# Nanobody substitutions against a Legionella phage-related protein

The target is a phage-related protein from Legionella.

Target sequence: MYLRKILTAVFYRKPNGIEPVRAWLKLLSKSDKKIIGEDIREVEYHWPIGMPKVKYLDKKLWEVRSDVTENKTARIFFTTDKNNMILLHGLFKKSRKTPPKDLEIAHERKDNALKSGGG

Starting nanobody, numbered sequentially along the chain: QVQLVESGGGLVQAGGSLRLSCAASGRTSSILVMGWFRQAPGKEREFVAAILWEAGDTYYADSVKGRFTISRDNAKNTVYLQMNSLKPEDTAVYYCAALLKTPDGIYTYANLYWGQGTQVTVSS

Backbone model:
Amino acid sequence: MYLRKILTAVFYRKPNGIEPVRAWLKLLSKSDKKIIGEDIREVEYHWPIGMPKVKYLDKKLWEVRSDVTENKTARIFFTTDKNNMILLHGLFKKSRKTPPKDLEIAHERKDNALKSGGG
Amino acid sequence: QVQLVESGGGLVQAGGSLRLSCAASGRTSSILVMGWFRQAPGKEREFVAAILWEAGDTYYADSVKGRFTISRDNAKNTVYLQMNSLKPEDTAVYYCAALLKTPDGIYTYANLYWGQGTQVTVSS
Repeated sequence: MYLRKILTAVFYRKPNGIEPVRAWLKLLSKSDKKIIGEDIREVEYHWPIGMPKVKYLDKKLWEVRSDVTENKTARIFFTTDKNNMILLHGLFKKSRKTPPKDLEIAHERKDNALKSGGG
Repeated sequence: QVQLVESGGGLVQAGGSLRLSCAASGRTSSILVMGWFRQAPGKEREFVAAILWEAGDTYYADSVKGRFTISRDNAKNTVYLQMNSLKPEDTAVYYCAALLKTPDGIYTYANLYWGQGTQVTVSS
């Protein structure tokens, strides 16, 4: 028996062509990118039931959390559309609460991504 | 806390159909996801299908796509698995699973609630 991906992670793309999570990841160390990549992969294979390190926020908005180096926690917001895990916004925070501005950005991008996917 | 009760298992000929049900009781307002796993003798438990409770989006293992359909009735707190075109390799104990909201909002595999299982046997 083989495990197969349930979701495929893809980057949200702004109208101007920029993919914010891809750009953010490029700024990170190789070690931090590897840890984040492994956690994203866990969501891809175990979605939506049995995944580790995720938080449900609201209205199809989810957050995967990675404990990376230097005592930082990476938080990457995503939504799902069919078999796509759309990566919307990434940040580092040490608090448990998601800052209101980052949550607003994530919801806006989610709405844009799902509207575009619907046509 | 939620309790899950499966029903609808049984013996069926290859090519036949069965419909499994799983009724949830208890803290049902906190359900985020419900789904089905299965375990054949001597094998690891494997994912079959899941449904996002509010949104209704569905997800399937490749081995069952096009043959199985997951659905829900939110009013009855019940999830269903319609299994068509059954094959002998579908023989397994089928488990209902639920993922519930937690106060801290962080979920792991340990946060799943499981039913007791219902046997499905598909004969040649």

All structures and binding effects here were computed rather than measured, and they may be mistaken.

## Mutant 1: Val33Gly + Asp57Gly

Val33Gly + Asp57Gly was predicted to weaken binding severely, and the starting design remained the template. No reliable complex emerged. In the template, Val33 of CDR1 rested against the target's Pro48 and Ile49, while Asp57 of CDR2 formed a salt bridge with target Lys60. Glycine can supply neither hydrophobic bulk nor charge, so either loss could have mattered.

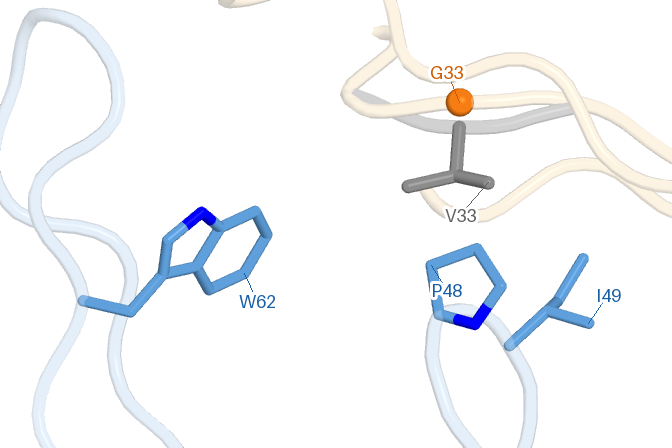
Val33Gly, with the mutant laid onto the template's pose, shows the old side chain in gray, the new residue in orange and target Pro48, Ile49 and Trp62 in blue. The close-ups each come from a single predicted structure, whose polar contacts are dashed; the text goes by what most predictions agree on, which may be fewer bonds.

## Mutant 2: Thr102Lys + Tyr109Arg

With Thr102Lys + Tyr109Arg in CDR3, computed binding went up, and this mutant became the template. Tyr109 had simply leaned on the target's Gly50. Arginine kept that contact, hydrogen-bonded to the Gly50 backbone and formed a salt bridge with Glu42 on a target helix. Nearby, binder Ile106 gained target Arg65, while binder Tyr107 lost target Lys55. Position 102 made no lasting contact either way, so the arginine was the likelier contributor, though it was not tested alone.

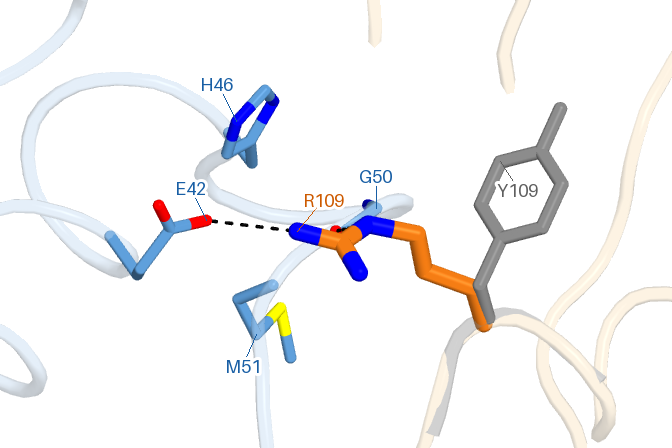
Tyr109Arg is shown with target Glu42, His46, Gly50 and Met51.

## Mutant 3: Leu32Phe + Thr108Ser

Leu32Phe + Thr108Ser was expected to reduce affinity and was not kept. In CDR1, phenylalanine met the same target aromatics as leucine, Tyr56 and Trp62. In CDR3, Thr108 had grazed target Met51, Pro52 and Lys53, whereas serine grazed only Met51. Binder Leu52 also came away from target Trp47. These small shifts did not clearly implicate either substitution.

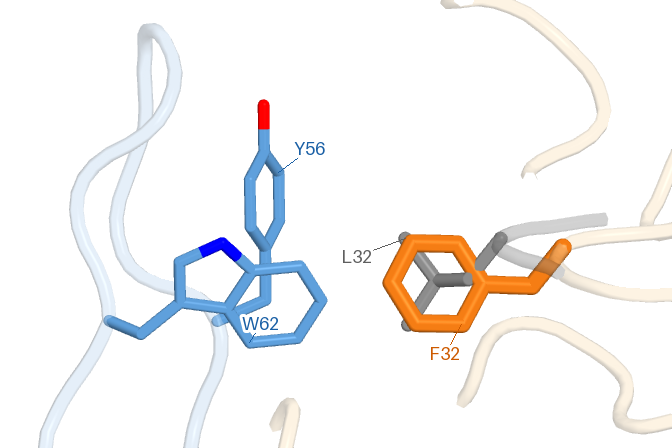
Leu32Phe is shown beside target Tyr56 and Trp62.

## Mutant 4: Leu32Tyr + Lys101Ile + Ile106Leu + Tyr107Thr

The modelled interaction got weaker with Leu32Tyr + Lys101Ile + Ile106Leu + Tyr107Thr, so the template stood. Tyr107 in CDR3 had lain against target Val54 and Tyr56, with a main-chain hydrogen bond to Val54. Threonine only brushed Val54, and binder Arg109 no longer nestled against target Gly50.

Leu106 traded the target's Lys53 and Arg65 for Lys55, Ile101 settled against its Tyr56, and Tyr32 kept leucine's partners. The loss at binder position 107 was a plausible cause.

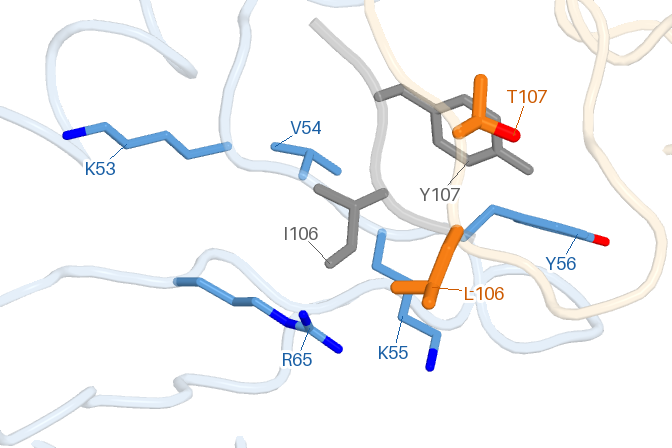
Tyr107Thr and Ile106Leu are shown with target Lys53, Val54, Lys55, Tyr56 and Arg65.

## Mutant 5: Glu54Pro + Asp57Glu + Tyr59Phe + Arg109Lys

Glu54Pro + Asp57Glu + Tyr59Phe + Arg109Lys was predicted to diminish binding and was set aside. In CDR2, Phe59 stayed against target Ile6, Leu7 and Trp47, but lost Pro48 and, lacking a hydroxyl, the hydrogen bond to Thr80. Glu57 bonded to target Thr80 instead of pairing with Lys60. Lys109 still touched target Gly50, without arginine's backbone hydrogen bond or its salt bridge to Glu42.

Pro54 moved closer to target Tyr56, while binder Leu52 lost target Trp47. The polar contacts apparently depended on side-chain geometry as well as charge.

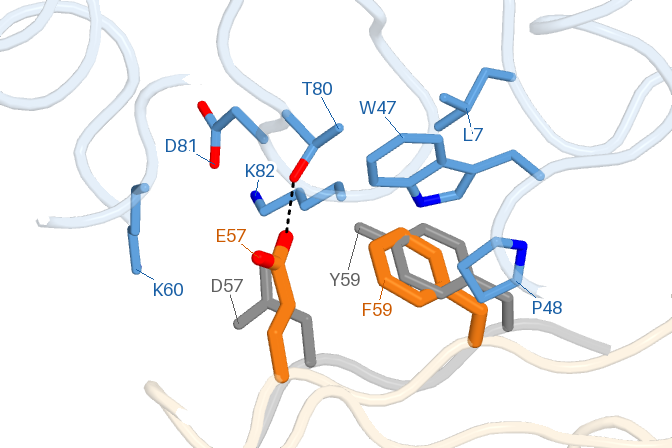
Tyr59Phe and Asp57Glu are shown among target Leu7, Trp47, Pro48, Lys60 and Thr80.

## Mutant 6: Leu32His + Asp104Gly

Computed binding fell sharply with Leu32His + Asp104Gly, which yielded no trustworthy complex and was dropped. Histidine may have been too polar for leucine's place against target Tyr56 and Trp62. Asp104 had only skimmed target Lys55, but a glycine there could have loosened CDR3.

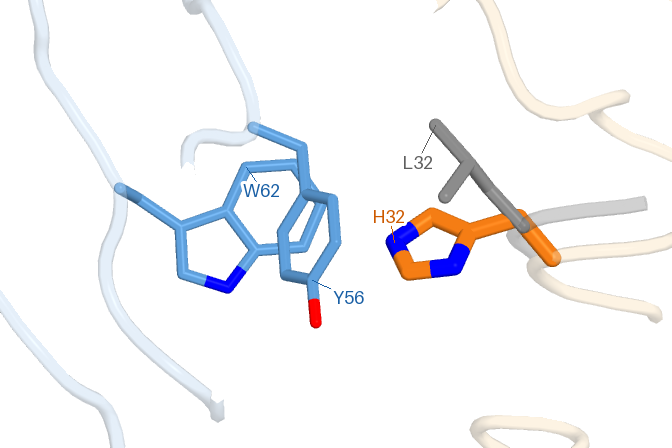
Leu32His is shown next to target Tyr56 and Trp62.

## Mutant 7: Leu52Phe + Ile106Val

Leu52Phe + Ile106Val was expected to reduce affinity greatly, leaving the template unchanged. Phe52 in CDR2 retained leucine's contacts with target Trp47 and Pro48 and added Trp62, but binder Val33 lost Pro48. Val106 kept target Lys53 and exchanged Arg65 for Lys55. The larger ring may have crowded its neighbours, although the contacts did not explain so large a drop.

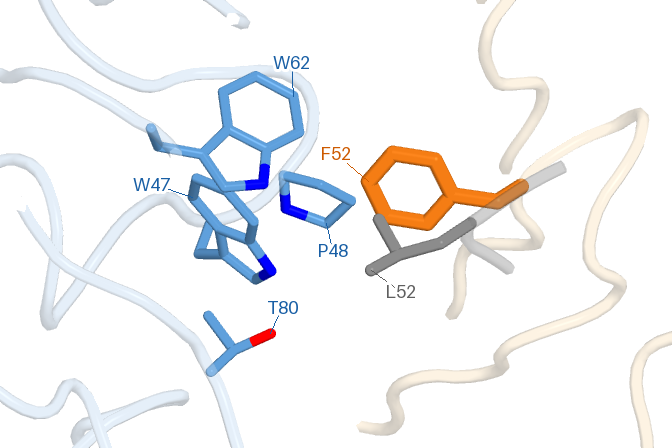
Leu52Phe is shown with target Trp47, Pro48, Trp62 and Thr80.

## Mutant 8: Val33Lys + Ile106Leu

For Val33Lys + Ile106Leu, the modelled interaction got much weaker, and neither substitution was kept. The complex could not be placed with confidence. Ile106 had touched target Lys53 and Arg65, and leucine was a modest change. Lysine, however, put a long, charged side chain where valine had met target Pro48 and Ile49. Together with the earlier glycine, this suggested that binder position 33 suited a compact hydrophobic residue.

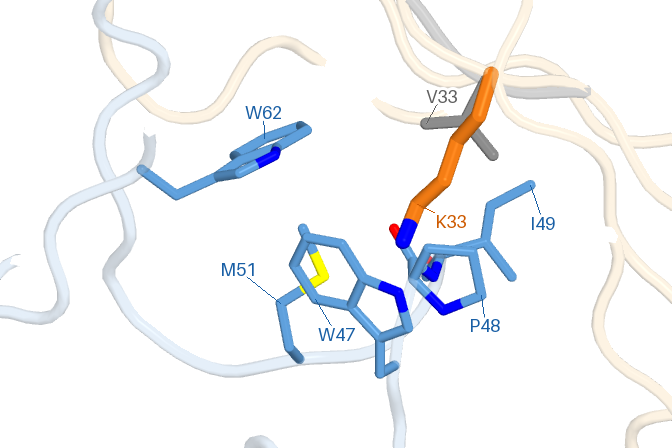
Val33Lys, with the mutant laid onto the template's pose, is shown near target Trp47, Pro48, Ile49, Met51 and Trp62.

## Mutant 9: Tyr59Met + Ile106Lys + Tyr107Arg + Arg109Tyr

Tyr59Met + Ile106Lys + Tyr107Arg + Arg109Tyr was predicted to diminish binding drastically and was discarded. No dependable binding mode was found. Methionine removed the ring and hydroxyl that had engaged target Trp47 and Thr80, and Tyr109 gave up the charge that had paired with target Glu42. Lys106 and Arg107 also brought positive charge toward the target's Lys53, Lys55 and Arg65. Any of these could have contributed.

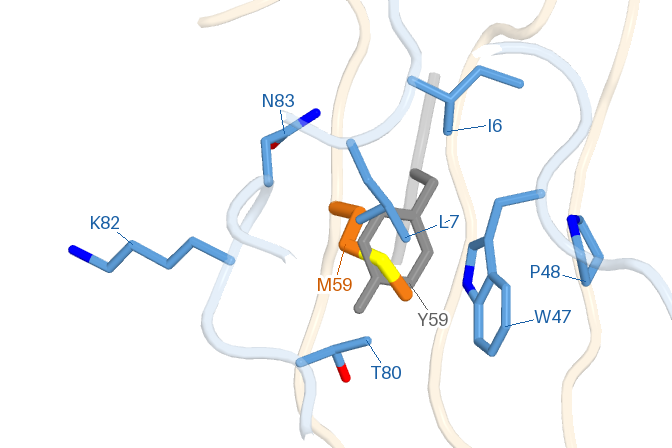
Tyr59Met is shown with target Ile6, Leu7, Trp47, Pro48 and Thr80.

## Mutant 10: Leu52Arg + Asp57Gly + Gly105Phe + Tyr107Arg

Leu52Arg + Asp57Gly + Gly105Phe + Tyr107Arg sent computed binding steeply down, and the template was retained. With the complex uncertain, only the old contacts offered clues. Arginine replaced a leucine lying against target Trp47 and Pro48, and Gly57 could not pair with target Lys60. Gly105 and Tyr107 had made main-chain hydrogen bonds to target Tyr56 and Val54, respectively, a strand-like pairing that the new side chains may have disturbed.

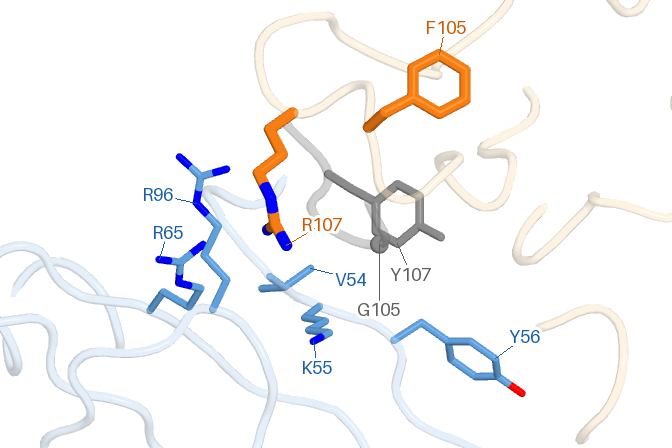
Tyr107Arg and Gly105Phe, with the mutant laid onto the template's pose, are shown near target Val54, Lys55, Tyr56, Arg65 and Arg96.

## Mutant 11: Gly105Ile + Tyr107Ile

Gly105Ile + Tyr107Ile was predicted to weaken binding and was not carried forward. Ile107 preserved the contact and backbone bond with target Val54 but did not reach Tyr56. Ile105 lost glycine's backbone bond to target Tyr56 and merely brushed Val54 and Lys55, perhaps because a branched residue could not adopt glycine's conformation. A new salt bridge from binder Asp104 to target Lys55 and a hydrogen bond from binder Tyr59 to the target's Lys82 backbone evidently did not compensate.

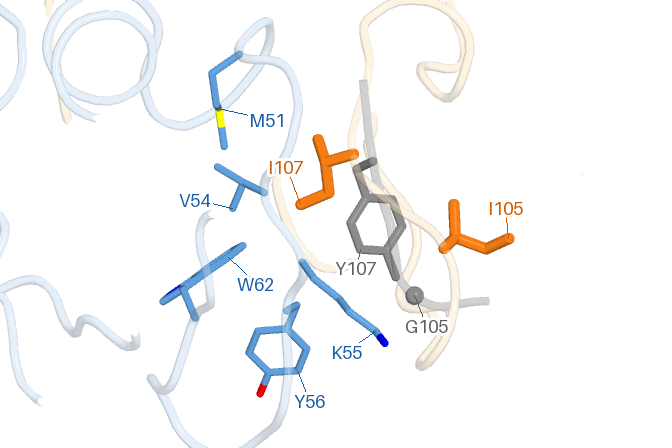
Tyr107Ile and Gly105Ile are shown with target Met51, Val54, Lys55, Tyr56 and Trp62.

## Mutant 12: Ile106Asn + Tyr107Arg

Expected affinity was reduced by Ile106Asn + Tyr107Arg, so the template stayed. Arg107 abandoned target Val54 and Tyr56 to lie against Arg96 and hydrogen-bond to its backbone. That placed it near the target's Arg65 and Arg75, where repulsion was likely. Asn106 lost isoleucine's contacts and only skimmed target Lys55, and binder Arg109 no longer rested against target Gly50.

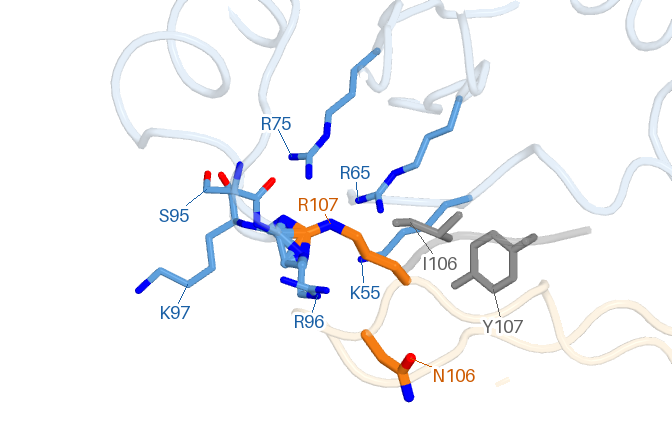
Tyr107Arg and Ile106Asn, with the template laid onto the new pose, are shown with target Lys55, Arg65, Arg75 and Arg96.

## Mutant 13: Tyr59His + Ala97Met

The modelled interaction became far weaker with Tyr59His + Ala97Met, which gave no credible complex and was rejected. Histidine, smaller and more polar than tyrosine, probably could not cover target Ile6, Leu7, Trp47 and Pro48 while reaching Thr80. Ala97, at the base of CDR3, had just touched target Ile49, and methionine may have been too large there.

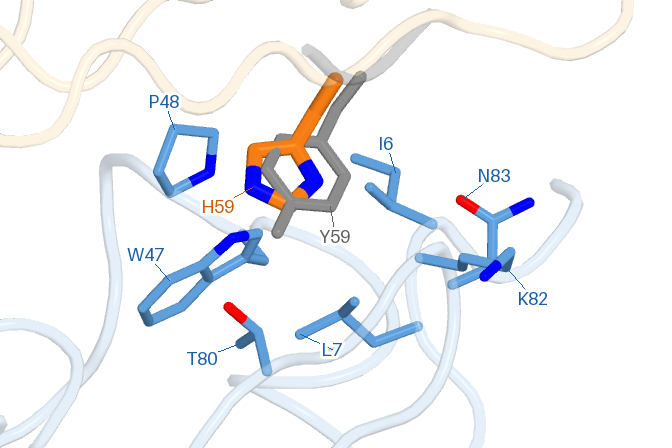
Tyr59His is shown among target Ile6, Leu7, Trp47, Pro48 and Thr80.

## Mutant 14: Leu99Ile + Ile106Val + Thr108Ser + Leu112Ala

Leu99Ile + Ile106Val + Thr108Ser + Leu112Ala was predicted to boost binding and became the new template. Leu99 had only grazed target Pro48 and Met51, whereas isoleucine sat firmly against Ile49 and Met51. Ala112 largely gave up leucine's contact with target Ile49. Val106 lay along target Lys53 and Lys55, leaving Arg65, and Ser108 settled against target Pro52.

Trimming these side chains may have let CDR3 fit more closely. Ile106Val and Thr108Ser had each appeared in a mutant with weaker predicted binding, so their surroundings seemed to matter.

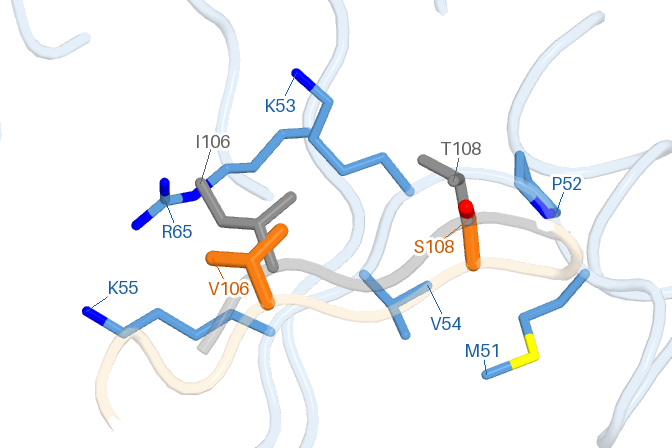
Ile106Val and Thr108Ser are shown along target Met51, Pro52, Lys53, Val54, Lys55 and Arg65.

## Mutant 15: Asp104Glu + Tyr107Thr

Asp104Glu + Tyr107Thr was expected to reduce affinity substantially and was not adopted. Glu104, like aspartate, made only glancing contact with target Lys55. Thr107 kept the backbone bond to target Val54 but lost the contact with Tyr56. This suggested that the tyrosine ring mattered beyond the main-chain pairing, though the glutamate's effect could not be separated.

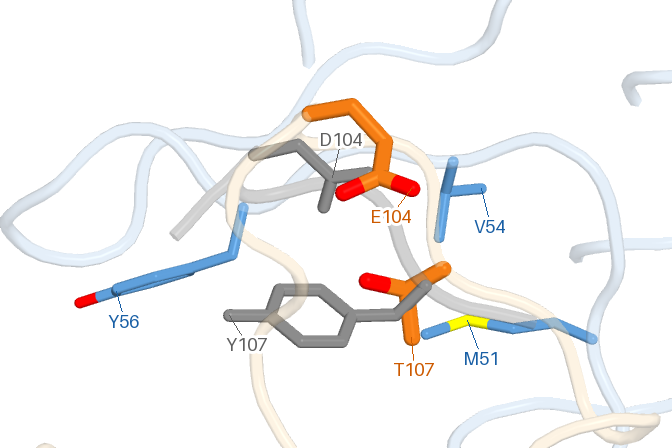
Tyr107Thr and Asp104Glu are shown with target Met51, Val54 and Tyr56.

## Mutant 16: Ala97Ile + Gly105Ile

Computed binding dropped markedly with Ala97Ile + Gly105Ile, and the template held. Ile105 again lacked the backbone bond to target Tyr56. Ile97 touched target Ile49, as alanine did in this template, but framework Phe47 lost target Ile6 and Pro48, hinting that added bulk had shifted the binder.

Binder Val106 exchanged target Lys55 for Pro52. Binder Asp104 gained a salt bridge to target Lys55, and binder Tyr59 a hydrogen bond to target Trp47, apparently to little benefit.

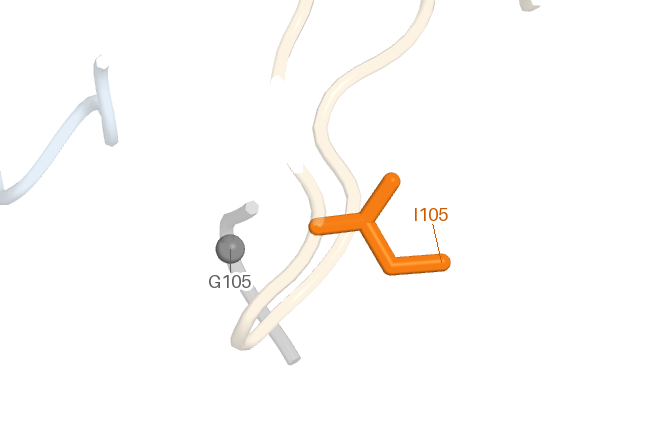
Gly105Ile is shown with the template laid onto the new pose and no target residue close enough to draw.

## Mutant 17: Leu32Phe + Ala55Tyr

Leu32Phe + Ala55Tyr was predicted to strengthen binding, and both substitutions were kept. In CDR2, Ala55 had touched only target Lys60, while tyrosine also reached Lys59, plausibly laying its ring along their aliphatic stems. Phe32 retained target Tyr56 and Trp62.

Binder Glu54 gained contact with target Tyr56, binder Ser108 with target Lys53, and framework Lys65 hydrogen-bonded to target Asn83, while binder Val33 and Leu52 lost target Pro48. Since Leu32Phe had also featured in Mutant 3, the tyrosine was the likelier source of the gain, though neither was tested alone.

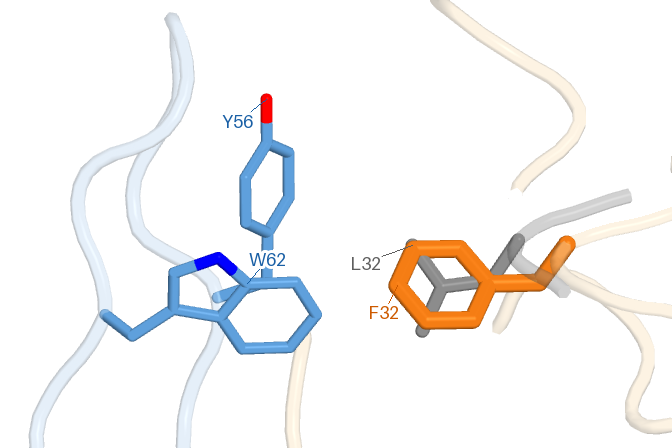
Leu32Phe is shown against target Tyr56 and Trp62.

## The resulting design and the target's preferences

Mutant 17 was the best design overall, with a confidently modelled interface and far stronger predicted binding than the start. It carried Leu32Phe + Ala55Tyr + Leu99Ile + Thr102Lys + Ile106Val + Thr108Ser + Tyr109Arg + Leu112Ala.

Final sequence: QVQLVESGGGLVQAGGSLRLSCAASGRTSSIFVMGWFRQAPGKEREFVAAILWEYGDTYYADSVKGRFTISRDNAKNTVYLQMNSLKPEDTAVYYCAAILKKPDGVYSRANAYWGQGTQVTVSS

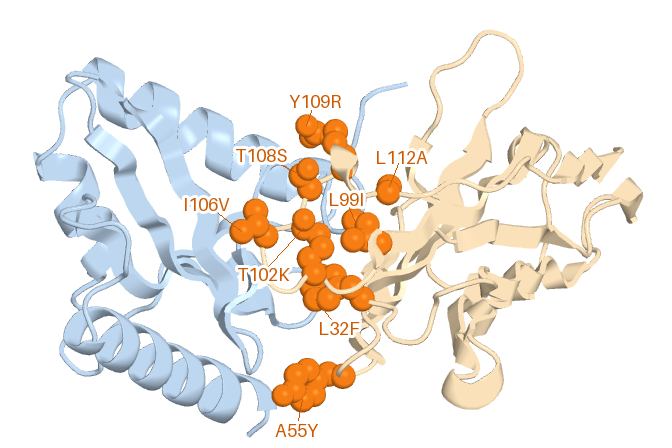
The final complex is shown with the target in pale blue, the binder in pale orange and the side chains that differ from the start as orange spheres.

The predictions favored a close hydrophobic fit around the target's Pro48 and Ile49, supplied by binder Val33, Ala50, Ala97, Ile99 and framework Phe37 and Phe47. Target Tyr56 and Trp62 suited leucine or phenylalanine at binder position 32, with binder Leu52 also against Trp62. Binder Tyr59 offered both a ring for target Ile6, Leu7, Trp47 and Pro48 and a hydroxyl for Thr80.

Along target residues 53 to 56, the models favored main-chain pairing through binder Gly105 and Tyr107, with a small hydrophobic residue between them. Every mutant that replaced either had weaker predicted binding. Around the edge, they favored binder Arg109 for target Glu42 and Gly50, binder Asp57 for target Lys60, and binder Tyr55 against target Lys59 and Lys60. The untouched framework Asp62 paired with target Arg4.

Judging from these combined substitutions, the predictions argued against glycine or charge at binder position 33, larger residues at 52, 97 and 105, positive charge at 106 and 107, and even conservative replacements of Asp57, Tyr59 and Arg109.